Side chain swaps in a nanobody against an IclR-type helix-turn-helix protein

The surface covered by this nanobody was largely helical, with aromatic side chains beside acidic ones and loops at the edges. It belonged to an HTH iclR-type domain-containing protein from Bacillota. All structures and binding outcomes here were computed, and none was measured.

Target sequence: MNGEGTKTIVRSVARALDIVYFIANADQAPSFTAIQKETGIPKSSLSNLLKELVYREYIEYDSVHKGYRAGRTLIVLSATIINKKDINHLFSIQKKFTI

Starting nanobody: EVQLVESGGGVVQPGGSLRLSCAASGFRFNLYAMYWYRQAAGIERELIASIAMYGQTNYVDSVKGRFTISRDNSENTMYLQMNSLRAEDTGLYYCARSRYIRSGRDGGDGGVEFYWGQGTLVTVSS

Here is the predicted structure of the unmutated complex.
Amino acid sequence: MNGEGTKTIVRSVARALDIVYFIANADQAPSFTAIQKETGIPKSSLSNLLKELVYREYIEYDSVHKGYRAGRTLIVLSATIINKKDINHLFSIQKKFTI
Amino acid sequence: EVQLVESGGGVVQPGGSLRLSCAASGFRFNLYAMYWYRQAAGIERELIASIAMYGQTNYVDSVKGRFTISRDNSENTMYLQMNSLRAEDTGLYYCARSRYIRSGRDGGDGGVEFYWGQGTLVTVSS
Repeated sequence: MNGEGTKTIVRSVARALDIVYFIANADQAPSFTAIQKETGIPKSSLSNLLKELVYREYIEYDSVHKGYRAGRTLIVLSATIINKKDINHLFSIQKKFTI
Repeated sequence: EVQLVESGGGVVQPGGSLRLSCAASGFRFNLYAMYWYRQAAGIERELIASIAMYGQTNYVDSVKGRFTISRDNSENTMYLQMNSLRAEDTGLYYCARSRYIRSGRDGGDGGVEFYWGQGTLVTVSS
């Protein structure tokens, strides 16, 4: 590593995943401008990323609050994973960190 | 809990240099923009520099060309390199992370709240 931390192999995938994480953990639905300021991504590139995430329902736009929140795909995928896994086994494997 | 701890302040002559650090913990550092503010005696805190999640920087005009903000995501640390210091740079320097809370901010990104450090004092004098 040259002091930049973890290398990014596919930048658009990394950015999309980071944006989903940021939105899901925000206390209030962040606006486009807030996400742009937080990430520093050029507006046209961010617009395309957010459109794709909305299309796939990983995020959704809340027109009342004029911001983005986590979409139903995350809930459905999480429920699917939980239904296919032993919850006790998953927690017993969890080391001293949480993700 | 979010913790921000500034260090590196001190007394320096005009024209001198200092490097401030902000050690962060309690959150995924690489997923947030980080900010430096300063406060001179009797004045409100003023934003001086910011660094976005992926490294885009912004500066107020009074520090452009003299100050450099940077981040090391592997060490959860933000830096402010201050060169060509002037007497008017004297003040308490704070690092900050954005905080998006339920708004008095109806429907938008107006008025971002922050988590603050305790500050580190920089004194520029002969």

Numbering runs sequentially along each chain and follows no antibody scheme. At the start, the binder's CDR1 loop lay across target Asp18, Tyr21 and Phe22, CDR2 reached target Thr39 to Ile41, and all three CDR loops hydrogen bonded to target Glu38. Each trial swapped binder residues in the parent sequence, the best design up to that point, and was compared with it.

The first trial, Q56G, removed a CDR2 side chain that rested on target Gly40. Its effect on binding was modelled, and the call was unfavorable. The variant could not be placed reliably, but glycine may have cost packing and loosened the loop.

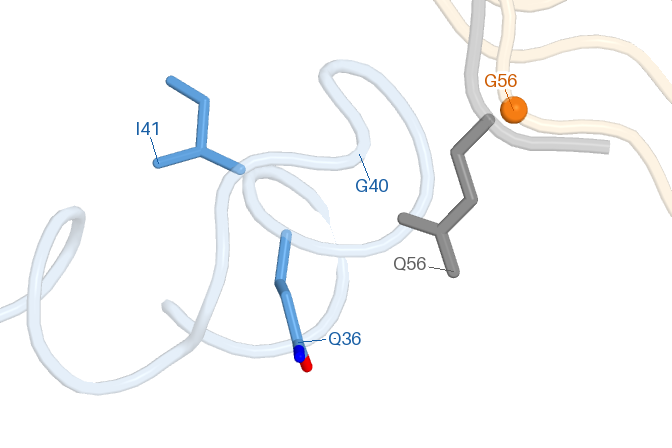
Q56G is shown near target Gln36, Gly40 and Ile41, with the old side chain gray, the new residue orange and the target's residues blue. Dashes in these pictures mark polar contacts in a single prediction; the description keeps to bonds found in a majority of the models.

L31R and Y32N changed CDR1, where Leu31 touched target Asp18 and Tyr21, and Tyr32 lay against target Phe22. The pair weakened predicted binding. No dependable pose emerged, though two polar replacements plausibly suited this aromatic patch poorly.

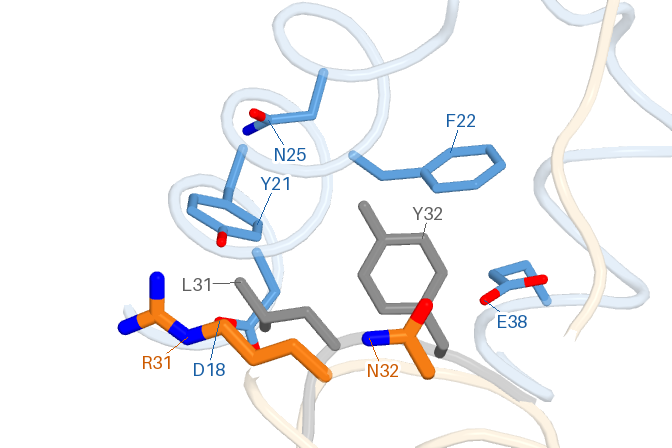
L31R and Y32N are shown with target Asp18, Tyr21 and Phe22.

Y32H altered the ring against target Phe22, while Y35F took the hydroxyl from a residue that grazed target Glu38. In the model, these swaps seemed unfavorable to binding. The geometry was uncertain, but the smaller, more polar histidine may have covered the target's ring less well.

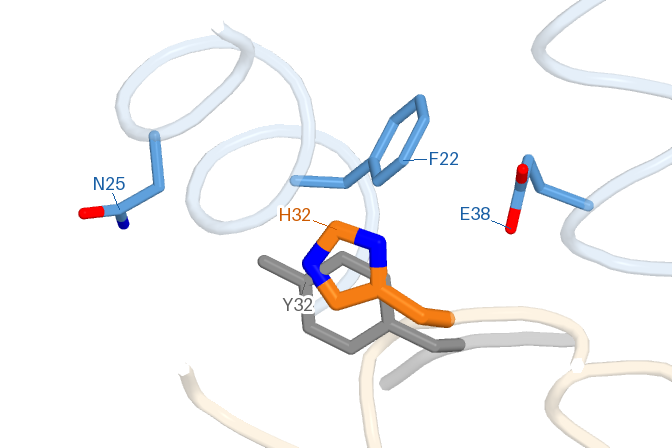
Y32H is shown with target Phe22, Asn25 and Glu38.

G108M added a side chain at a CDR3 position with no stable target contact. The computed call was neutral, and the parent sequence was kept. The pose shifted and binder Arg102 met target His65, but the methionine found no lasting partner, which probably explains the indifference.

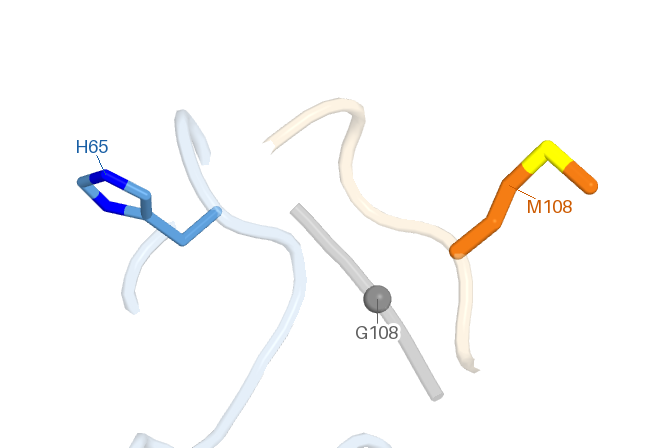
G108M is shown with target His65.

N30R in CDR1 and R105S in CDR3 replaced two residues that had no steady hold on the target. They strengthened predicted binding, and both entered the parent sequence. In a shifted pose, binder Arg30 formed a salt bridge with target Asp18, while binder Ser105 stayed free. The charge pair was a plausible contributor, although neither swap was tried alone.

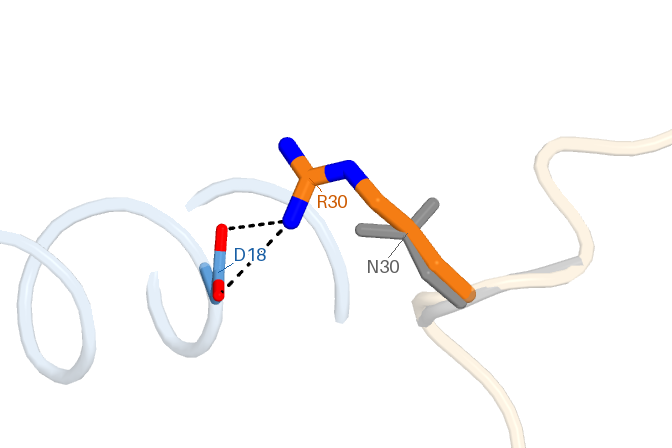
N30R is shown with target Asp18.

R30K changed that partner of target Asp18, and S98T added a methyl group to a CDR3 serine hydrogen bonded to target Glu38. Placed in the parent sequence, they appeared to hurt modelled binding. Binder Thr98 kept the hydrogen bond, but Lys30 lost the salt bridge, and Ile101 replaced Tyr100 against target Ala34. Lysine may have lacked the reach and broad hydrogen bonding head of arginine.

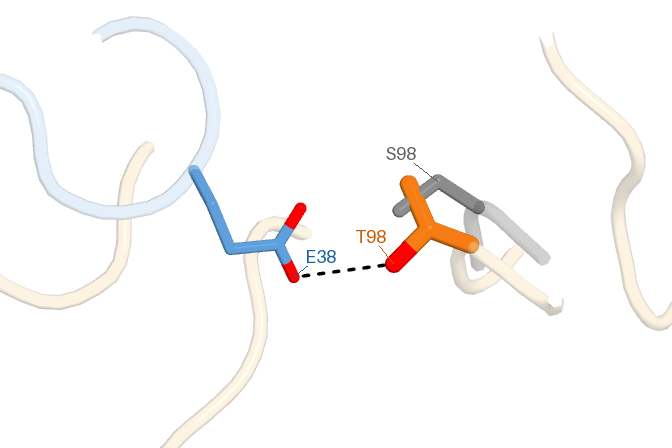
S98T is shown with target Glu38.

S98W replaced the same serine, and R102D reversed the charge of a CDR3 residue that hydrogen bonded to target Gln28 and the backbone of target His65. The prediction came out unfavorable. Without a trustworthy pose, either the rigid indole or the lost arginine contacts could have been responsible.

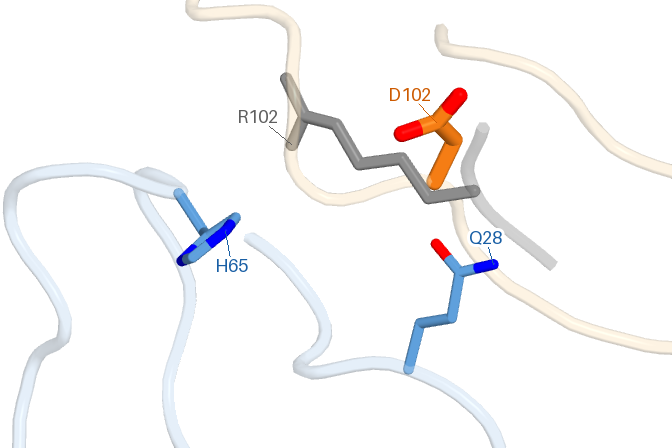
R102D is shown with target Gln28 and His65.

L31K put a positive charge where leucine lay against target Asp18 and Tyr21. This swap lowered expected binding. Yet binder Lys31 made a salt bridge to target Asp18 and still touched target Tyr21. Perhaps the bridge did not repay the cost of stripping water from lysine and giving up leucine's nonpolar surface.

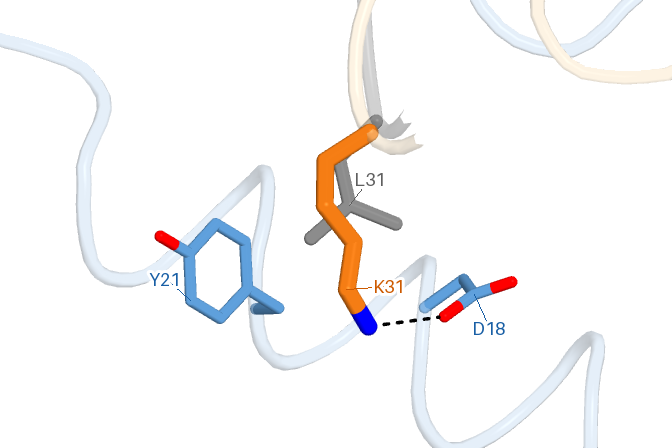
L31K is shown with target Asp18 and Tyr21.

A33Y enlarged a CDR1 alanine that sat against target Glu38 and bonded to it through the backbone. With it, Y54R replaced a CDR2 tyrosine that hydrogen bonded to target Asp18 and touched target Glu4, Arg15, Thr39 and Ile41. Together they looked strongly unfavorable in the model. No reliable pose was found, and both crowding at position 33 and loss of a well-seated ring were possible causes.

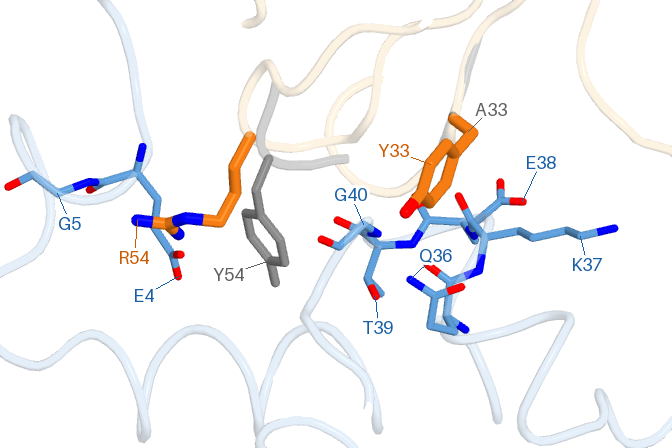
Y54R and A33Y are overlaid on the parent's pose, near target Glu4, Glu38 and Thr39.

A33P changed that alanine beside target Glu38, and Q56K changed the glutamine on target Gly40. When binding was computed, the call was strongly unfavorable. Placement was uncertain, but proline has no amide hydrogen and restricts the backbone, so it may have disrupted the alanine's hydrogen bond.

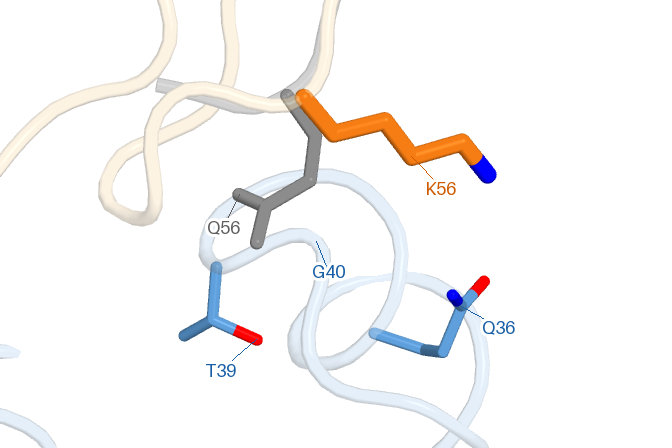
Q56K is overlaid on the parent's pose, near target Gln36, Thr39 and Gly40.

S98D replaced the serine bonded to target Glu38, and R99Y replaced a CDR3 neighbor that only brushed target Asp27. These swaps greatly weakened predicted binding. The new contacts were unresolved, though making the loop more negative near two target acids could have caused repulsion.

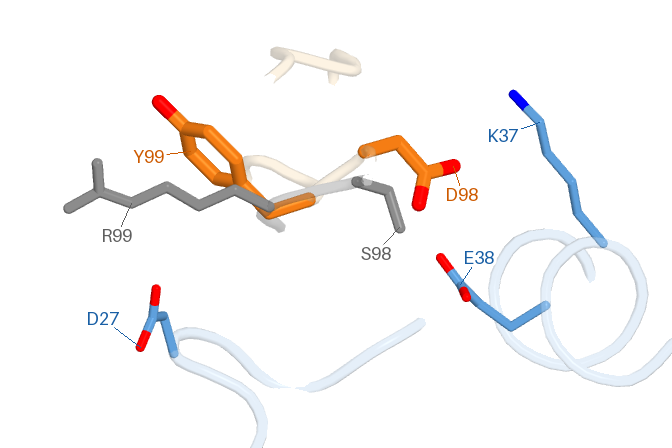
S98D and R99Y are shown with target Asp27, Lys37 and Glu38.

Y32I and S98G removed the ring on target Phe22 and the serine hydroxyl bonded to target Glu38. In the parent sequence, they seemed very damaging to modelled binding. No pose was convincing, leaving lost aromatic packing and a floppier CDR3 as tentative explanations.

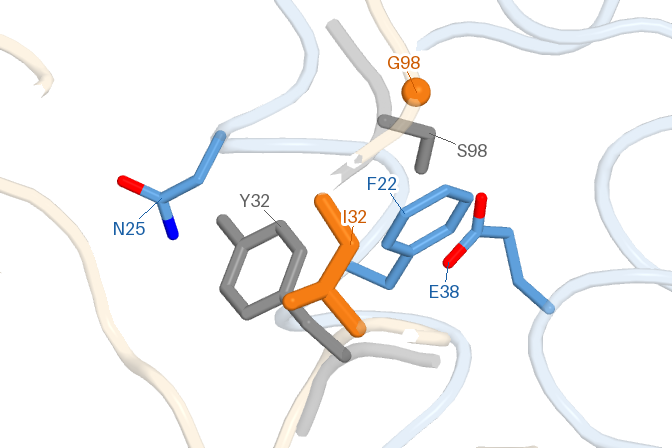
Y32I and S98G are shown with target Phe22, Asn25 and Glu38.

R28I replaced a CDR1 arginine that lay against target Tyr21 and hydrogen bonded to it, while L31Y replaced the leucine on target Asp18 and Tyr21. The predicted effect was unfavorable. Both new residues kept the packing, but the hydrogen bond disappeared, and binder Met53 stopped packing against target Glu38. Those losses may have mattered, as may the added tyrosine hydroxyl.

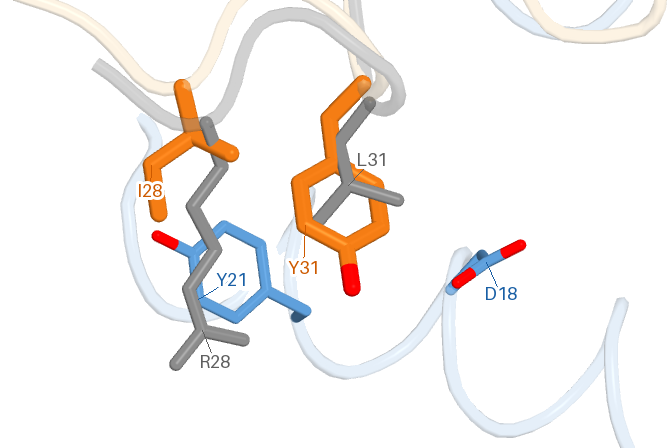
L31Y and R28I are shown with target Asp18 and Tyr21.

S98F and R102L put hydrophobic side chains in place of the serine at target Glu38 and the arginine at target Gln28 and His65. They sharply reduced expected binding. The complex was too uncertain to read, but a rigid ring and a leucine may have been poor matches for these polar surroundings.

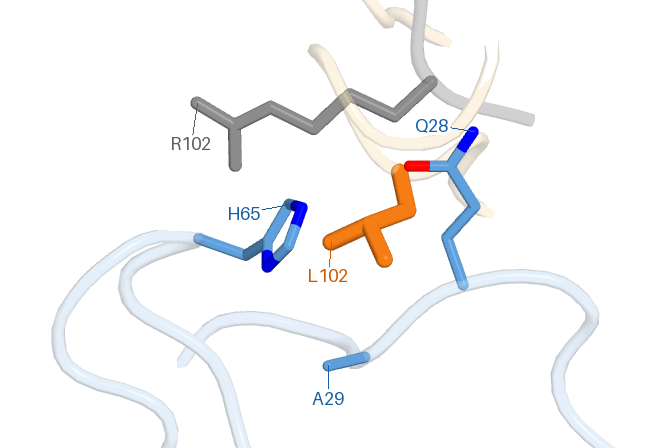
R102L is overlaid on the parent's pose, near target Gln28, Ala29 and His65.

S98R exchanged the serine bonded to target Glu38 for a long, positive side chain. It appeared strongly favorable to predicted binding and joined the parent sequence. Binder Arg98 lost the hydrogen bond and sat near target Lys37, a like charge, so its own contacts did not explain the result. The pose shifted, however, and binder Ser103 gained hydrogen bonds to target Gln28 and the backbone of target Ala29. The benefit may have come from repositioning CDR3.

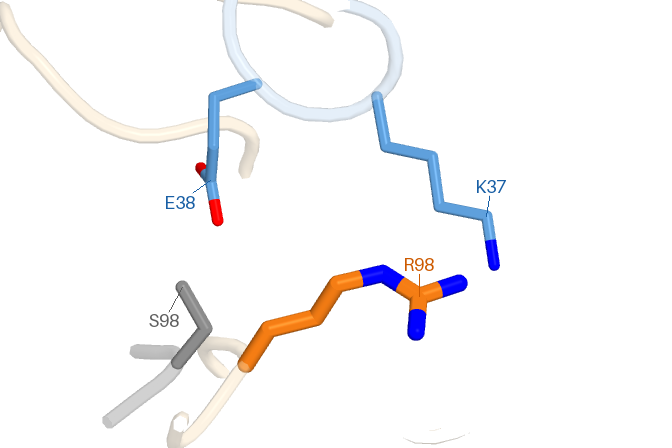
S98R is shown with target Lys37 and Glu38.

L31F replaced the leucine on target Asp18 and Tyr21, and I101T changed a CDR3 residue that skimmed target Gln28. The computed call was favorable, and both were kept. Each new residue retained its predecessor's partners, and binder Ser103 gained a hydrogen bond from its backbone to target Gln28. A nonpolar ring may have fitted target Tyr21 better, though the two swaps were not separated.

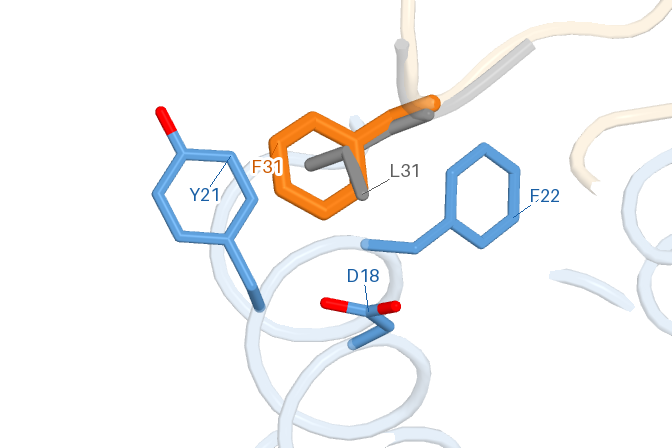
L31F is shown with target Asp18, Tyr21 and Phe22.

The best design overall carried N30R, L31F, S98R, I101T and R105S. It was predicted to bind far better than the start, with a confidently modelled interface.

Final nanobody: EVQLVESGGGVVQPGGSLRLSCAASGFRFRFYAMYWYRQAAGIERELIASIAMYGQTNYVDSVKGRFTISRDNSENTMYLQMNSLRAEDTGLYYCARRRYTRSGSDGGDGGVEFYWGQGTLVTVSS

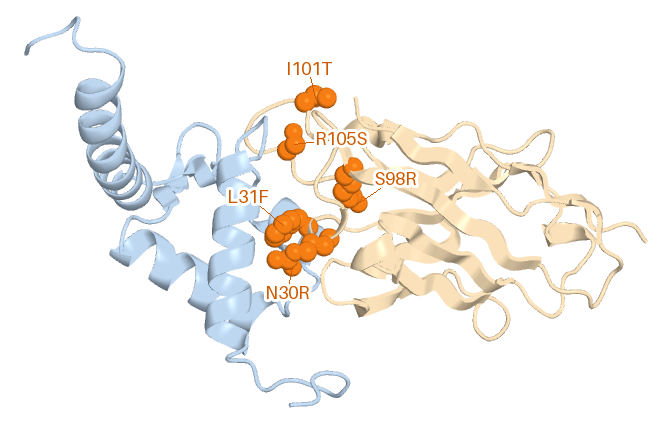
The whole final complex is shown with the target pale blue, the binder pale orange and the side chains that differ from the start as orange spheres.

Taken together, the predictions favored a CDR1 that matched both the acids and the rings of this target: Arg30 paired with target Asp18, Arg28 and Phe31 on target Tyr21, and Tyr32 on target Phe22. They favored keeping the binder's small Ala33, along with Met53 and Tyr100, around target Glu38, and keeping Tyr54 at target Asp18 and glutamine at position 56. In CDR3 they preferred arginine at 98, with binder residues 103 to 106 lying along target Gln28, Ala29, Ser31 and Thr33.

The predictions disfavored glycine at binder position 56 and lysine at 31, even with its salt bridge. On the weaker evidence of paired swaps, they also argued against tyrosine or proline at 33, acidic or aromatic side chains at 98, and replacing binder Arg28, Arg30, Tyr32, Tyr54 or Arg102.